The target, a polymorphic toxin type 46 domain-containing protein from Pseudomonas aeruginosa: NAPGKNLWQYQSPGAPQGNWYTLSPRVQPTELGINPMGTNRAANTIEPKVLNSYRTTQKVEVLRSTAAPTDDFWSVKGQSYPAKGGAQQLFSNEKGSFGLLPREGS

The starting binder, a nanobody (VHH) numbered sequentially along its chain: QVQLQESGGGLVQPGGSLRLSCAASGSVSSIDNTGWYRQAPGKQRELVAAIASDGDTDYADSVKGRFTISRDNAKNTVYLQMNSLKPEDTAVYYCTAYSDLYNAQYWGQGTQVTVSS

Structure prediction before any mutation:
């Protein structure tokens, strides 16, 4: 992708940037095969995952795939969440090529 | 990219013990979380135990104090030690793993555990 492209990523509160992005802020976590709730490890609380906005700062190669259905047992301790999958997702391990944008309207 | 193979299931009397193993192969360095699910006939599949890459563990209330999950990273194997088994523990037990690298969940084929007098 060229510089200046907007991408989005759901993250547990306080979690570091991951490798998986979506092309739309309207995609729901269950469509990405993940639990909409996550764990804030610093506070030891269960909270909604945060949708962070990123903009590419240089040309980035990504891999595109369709998210599979899951039983998400990793997002929230003690919870198994049957997530639907089906949405398009983008993979990149080039975290430094993305700039985090300020959160809008939350 | 990750293959999971369970072993160690079988028939055991109430109060007995079994140790399940789940050997991982393929892209094993990509595994972040592993766990065990079980499914009894006519019931929904349920999470039994999970272990994170940092060693943090979690258990269903129905098995706490009786089951212990552990992980041997050198062997890429996850274990479920099941003690004080009850007829209610009868089910097919499935090993599962999640890889953040591939954003993918993997499943074994399942191993039958039967607890009967």
């Amino acid at each position: 992708n060229a510089p200046g492209k907007n991408l989005w990523q759901y993250q547990s509160p306080g979690a570091p940037q991951g490798n998986w992005y979506t092309l739309s802020p309207r995609v729901q976590p269950t469509e990405l095969g993940i639990n909409p709730m996550g764990t804030n490890r610093a506070a030891n609380t269960i909270e909604p995952k945060v949708l962070n906005s990123y903009r590419t700062t240089q040309k980035v190669e990504v891999l595109r795939s369709t998210a599979a259905p899951t039983d998400d047992f990793w997002s929230v301790k003690g919870q198994s969440y049957p997530a639907k999958g089906g949405a398009q997702q983008l993979f990149s391990n080039e975290k430094g090529s993305f700039g985090l944008l300020p959160r809008e309207g939350s | 990219q990750v293959q999971l193979q369970e072993s160690g299931g079988g028939l055991v009397q109430p109060g007995g013990s079994l140790r399940l193993s789940c050997a991982a192969s393929g892209s094993v360095s990509s595994i972040d979380n592993t766990g065990w699910y079980r499914q009894a006939p006519g019931k929904q599949r349920e999470l039994v135990a999970a272990i994170a890459s940092d060693g943090d563990t979690d258990y269903a209330d129905s098995v706490k104090g009786r089951f212990t999950i552990s992980r041997d990273n050198a062997k890429n194997t996850v274990y479920l030690q099941m003690n004080s088994l009850k007829p209610e523990d009868t089910a097919v037990y499935y090993c599962t793993a999640y890889s953040d690298l591939y954003n993918a969940q993997y499943w074994g084929q399942g191993t039958q555990v039967t607890v009967s007098s």

The site took in the target's strand residues W20, T70, D71, Q89 and F91, helical L32, and loop residues including F73, W74 and K77 through S80. The nanobody approached it with its three CDR loops and part of its framework. All structures and binding effects here were computed, not measured. Each candidate carried mutations in the nanobody and was compared with the parent sequence, the best design up to that point.

The first candidate, D58->W + Q105->N, sharply lowered predicted affinity. In CDR2, D58 had rested against the target's K77 and hydrogen-bonded to its G78 backbone, while Q105 in CDR3 had reached the target's D71 backbone. Tryptophan is bulky and uncharged, and asparagine shortens the reach, so either could explain why no reliable pose emerged.

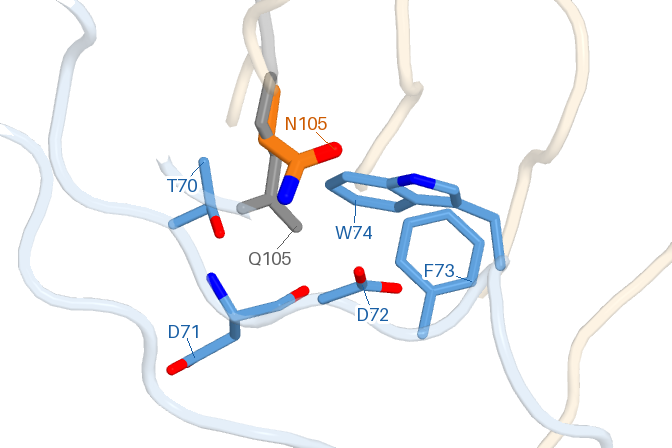
Q105->N laid onto the parent's pose near target T70, D71 and W74, with the old side chain gray, the new one orange and target residues blue. Dashes in these pictures mark polar contacts in a single prediction; only those that persist from model to model count as bonds in the text.

For Y98->M + N103->S, both in CDR3, the result was a large loss in predicted binding. Y98 had leaned on the target's F73 and W74, and N103 had met its W20 and hydrogen-bonded to its Q89. The variant could not be placed with certainty, perhaps for want of the aromatic ring, the amide or both.

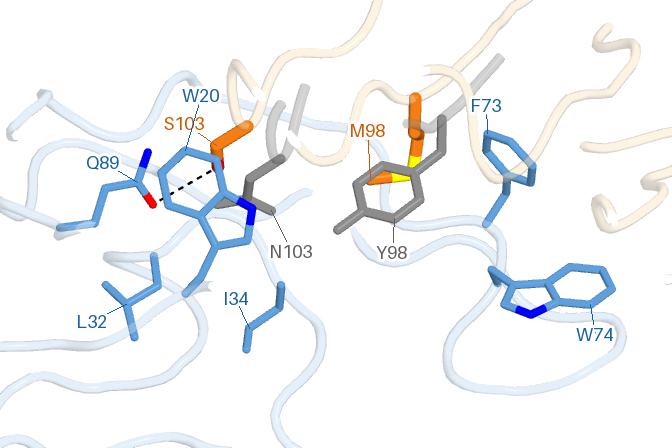
Y98->M + N103->S near target W20, F73, W74 and Q89.

Carrying A50->P in CDR2, the modelled complex appeared more stable. Proline kept alanine's contact with the target's F73, while framework L47 gained contacts with target G78, Q79 and S80. The compact ring may have adjusted how the nanobody sat, outweighing the loss of D58's hydrogen bond to G78. This became the parent sequence.

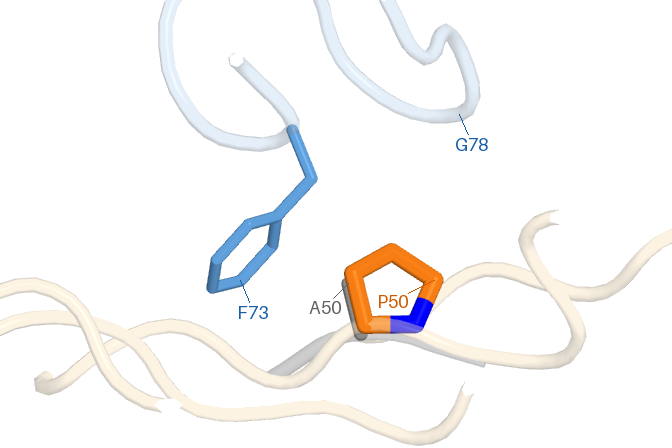
A50->P beside target F73 and G78.

N33->F + T96->L cut predicted affinity steeply. N33 in CDR1 had touched the target's F73 and W74, and T96 in CDR3 had also met F73. Hydrophobic groups often suit aromatic surfaces, but the pose became uncertain, suggesting that one or both larger side chains lacked room.

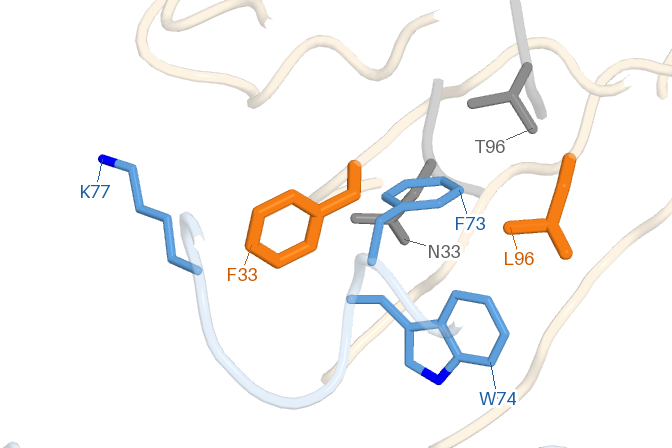
N33->F + T96->L near target F73, W74 and K77.

With D56->L in CDR2, predicted binding fell below the parent's. The aspartate had formed a salt bridge with the target's K77, whereas leucine only grazed that lysine. Losing the charge pair was the likely cause.

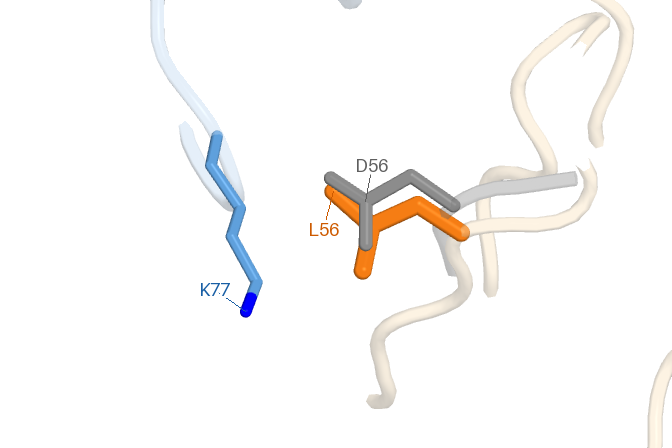
D56->L beside target K77.

The modelled complex with T34->S + D58->E appeared far less stable and had no dependable pose. T34 in CDR1 had only brushed the target's F73, while D58 had lain against its K77 and G78. Both mutations were conservative, and the contacts do not explain so large a drop.

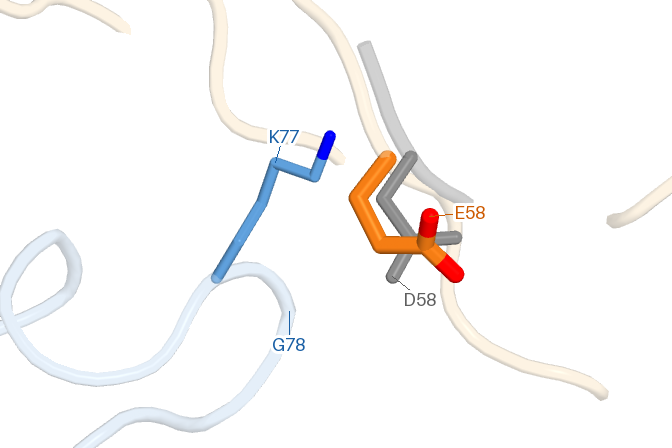
D58->E near target K77 and G78.

D100->E + N103->R in CDR3 raised predicted affinity. E100 preserved the backbone hydrogen bond to the target's W20, and R103 stayed against that tryptophan, although the bond to target Q89 and L47's contact with target Q79 disappeared. Arginine's flat, charged tip can pair well with an aromatic ring, but neither mutation can be credited alone. Both were carried forward.

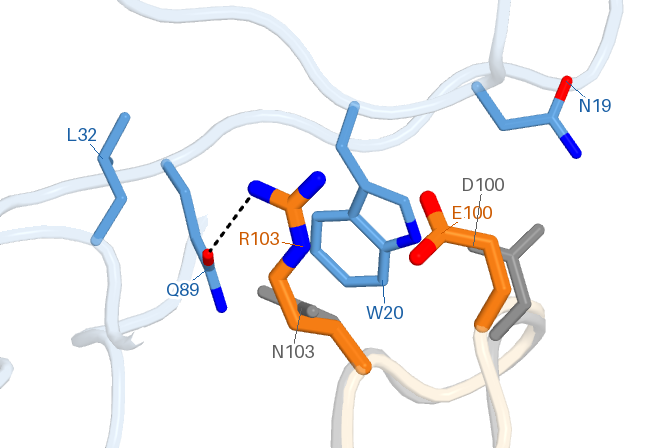
D100->E + N103->R near target N19, W20 and Q89.

For E100->R + R103->P, the prediction was a heavy loss of binding. Both positions had engaged the target's W20, and the new pose was unresolved. One mutation reversed a charge, while the other removed a long side chain and constrained the CDR3 backbone, so either might have disturbed the loop.

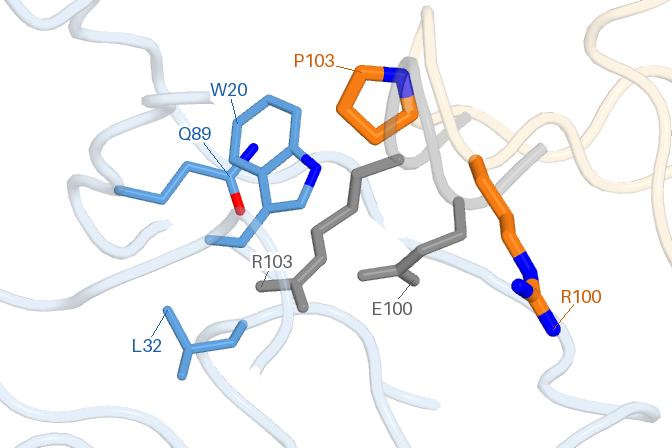
E100->R + R103->P laid onto the parent's pose near target W20 and Q89.

Carrying R103->F alone, the modelled complex appeared much less stable. Arginine had lain against the target's W20, but phenylalanine yielded no trustworthy pose. A rigid, nonpolar ring was apparently a poor substitute for a flexible polar chain.

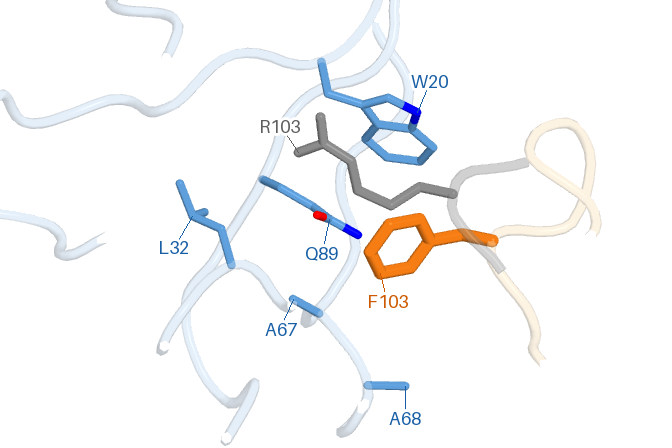
R103->F near target W20, L32 and Q89.

R103->W also lowered predicted affinity drastically, leaving the placement uncertain. Tryptophan could in principle stack on the target's W20 where arginine had been, but its broad ring system may not have fitted there.

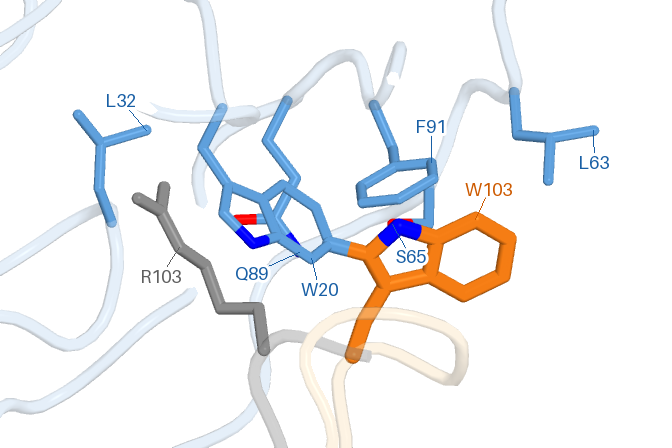
R103->W near target W20, L32, Q89 and F91.

The candidate Y102->Q + R103->N showed a loss in predicted binding. CDR3 position 102 remained at the fringe of the target's W20, while N103 touched that ring and restored the hydrogen bond to target Q89. That bond was not enough, which hinted that arginine was preferable, though the lost tyrosine could also have mattered.

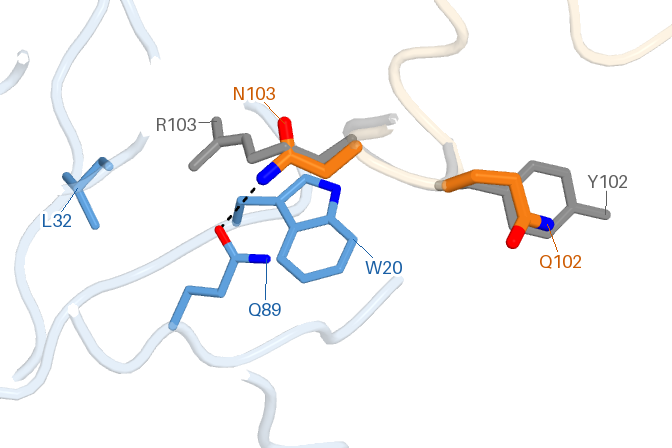
Y102->Q + R103->N near target W20, L32 and Q89.

With T96->P + R103->Y, the modelled complex appeared far less stable and could not be reliably positioned. T96 had contacted the target's F73, and R103 its W20. Tyrosine fitted the pattern of the other aromatics at 103, but proline may also have distorted the base of CDR3.

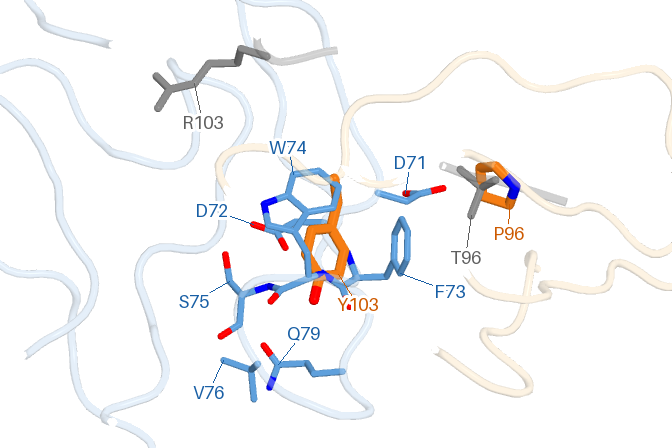
T96->P + R103->Y laid onto the parent's pose near target D71, F73 and W74.

A97->S + E100->R in CDR3 left predicted affinity about level, and the parent sequence stayed. Position 97 still only skimmed the target's F73, R100 retained the backbone hydrogen bond to its W20, and Q105 added contact with its T70. A backbone bond needs no particular side chain, which may explain the tolerance. It also made proline the likelier culprit in E100->R + R103->P.

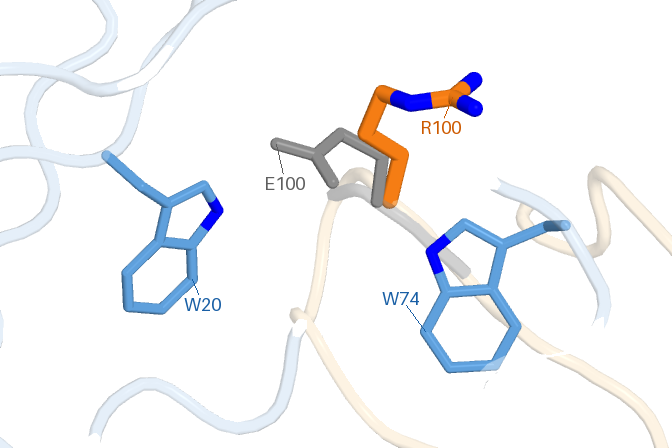
E100->R near target W20 and W74.

For P50->Y, the outcome was weaker predicted binding. Tyrosine kept the contact with the target's F73 and reached its K77, and Q105 picked up target T70, but both L47 and D58 lost touch with target G78. The larger ring may have nudged that loop away.

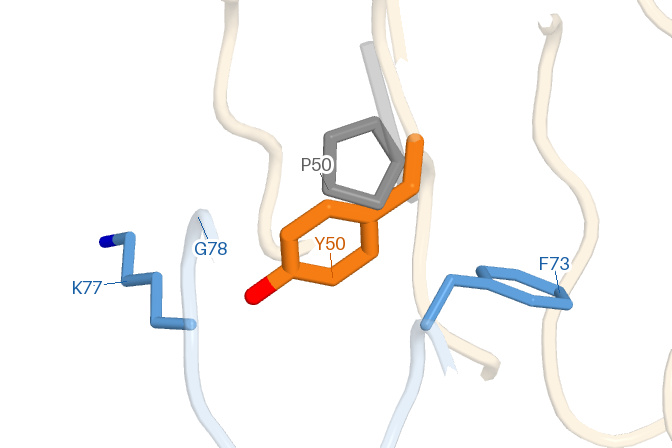
P50->Y near target F73, K77 and G78.

Carrying A97->V + Y98->D, the modelled complex appeared much less stable, with no settled pose. A97 had been marginal to the target's F73, whereas Y98 had covered both F73 and W74. Replacing that ring with a carboxylate seems a poor match for aromatic neighbours, though valine's bulk may have contributed.

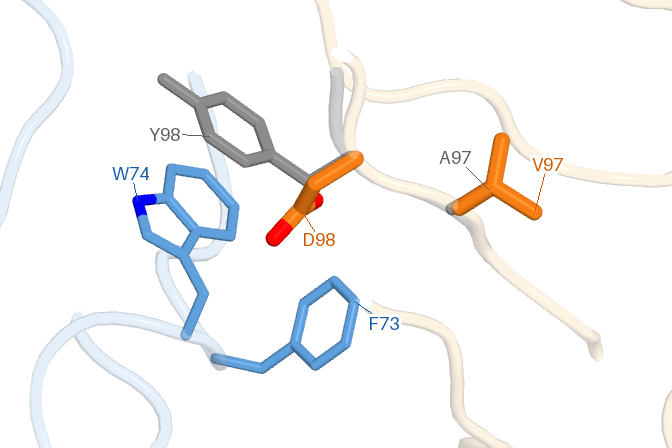
A97->V + Y98->D laid onto the parent's pose near target F73 and W74.

A52->L + Y102->R increased predicted affinity. A52 in CDR2 had made no consistent target contact, but leucine reached the target's W74 and K77, and Q105 gained its T70. Position 102 stayed peripheral to target W20. Leucine's added nonpolar contact is a plausible explanation, although it was never tested alone. The pair entered the parent sequence.

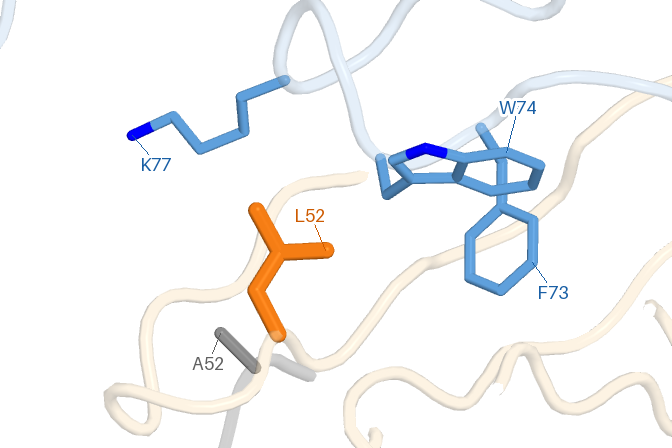
A52->L near target F73, W74 and K77.

With G35->V + L52->I, predicted binding dropped far below the parent's, and the pose became unreliable. G35 in CDR1 had sat at the edge of the target's F73, and L52 against its W74 and K77. Both replacements branch close to the backbone, so valine may have crowded the site, or isoleucine may have missed leucine's fit.

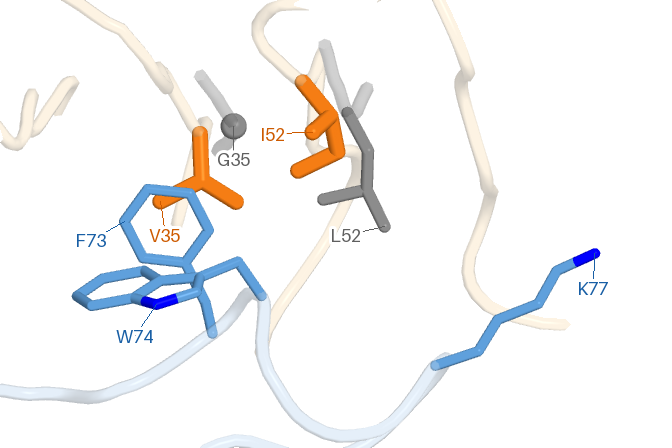
G35->V + L52->I near target F73, W74 and K77.

The best design overall combined A50->P + A52->L + D100->E + Y102->R + N103->R. It was predicted to bind far better than the start, with a confidently modelled interface.

Its sequence: QVQLQESGGGLVQPGGSLRLSCAASGSVSSIDNTGWYRQAPGKQRELVAPILSDGDTDYADSVKGRFTISRDNAKNTVYLQMNSLKPEDTAVYYCTAYSELRRAQYWGQGTQVTVSS

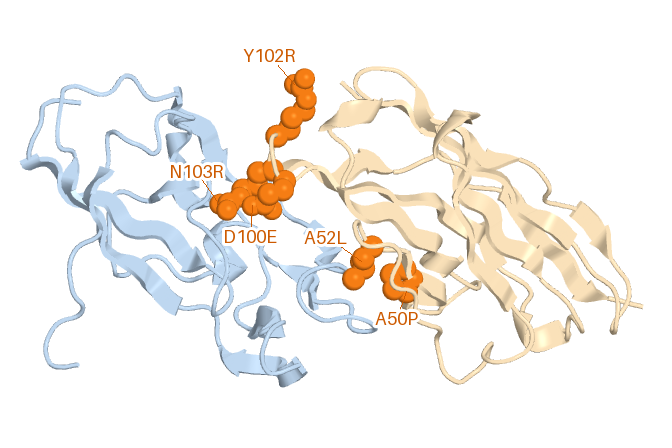
The final complex, with the target pale blue, the binder pale orange and side chains that differ from the start as orange spheres.

The predictions favor a close fit around the target's F73 and W74, supplied by the nanobody's N33, L47, T96 and aromatic Y98, with compact proline at 50 and leucine at 52. Around that centre, they favor complementary charges: binder D56 with target K77, D54 with target R41, and R45 with target D71. Binder Y37 and Q105 hydrogen-bonded to the D71 backbone, and D58 lay against target K77 and G78.

At the target's W20, the predictions favor backbone hydrogen bonds from binder positions 100 and 101, with either charge tolerated at 100 and nonpolar L101 against target F91. Position 103 did best with a long, polar arginine, which in the final model both met W20 and hydrogen-bonded to Q89.

The clearest things to avoid are aromatics at 103, tyrosine at 50 and losing the acid at 56. Replacing Y98 or D58, or adding bulk at 33, 35 or 96, also looked unfavorable in the predictions, though those mutations were only seen alongside others.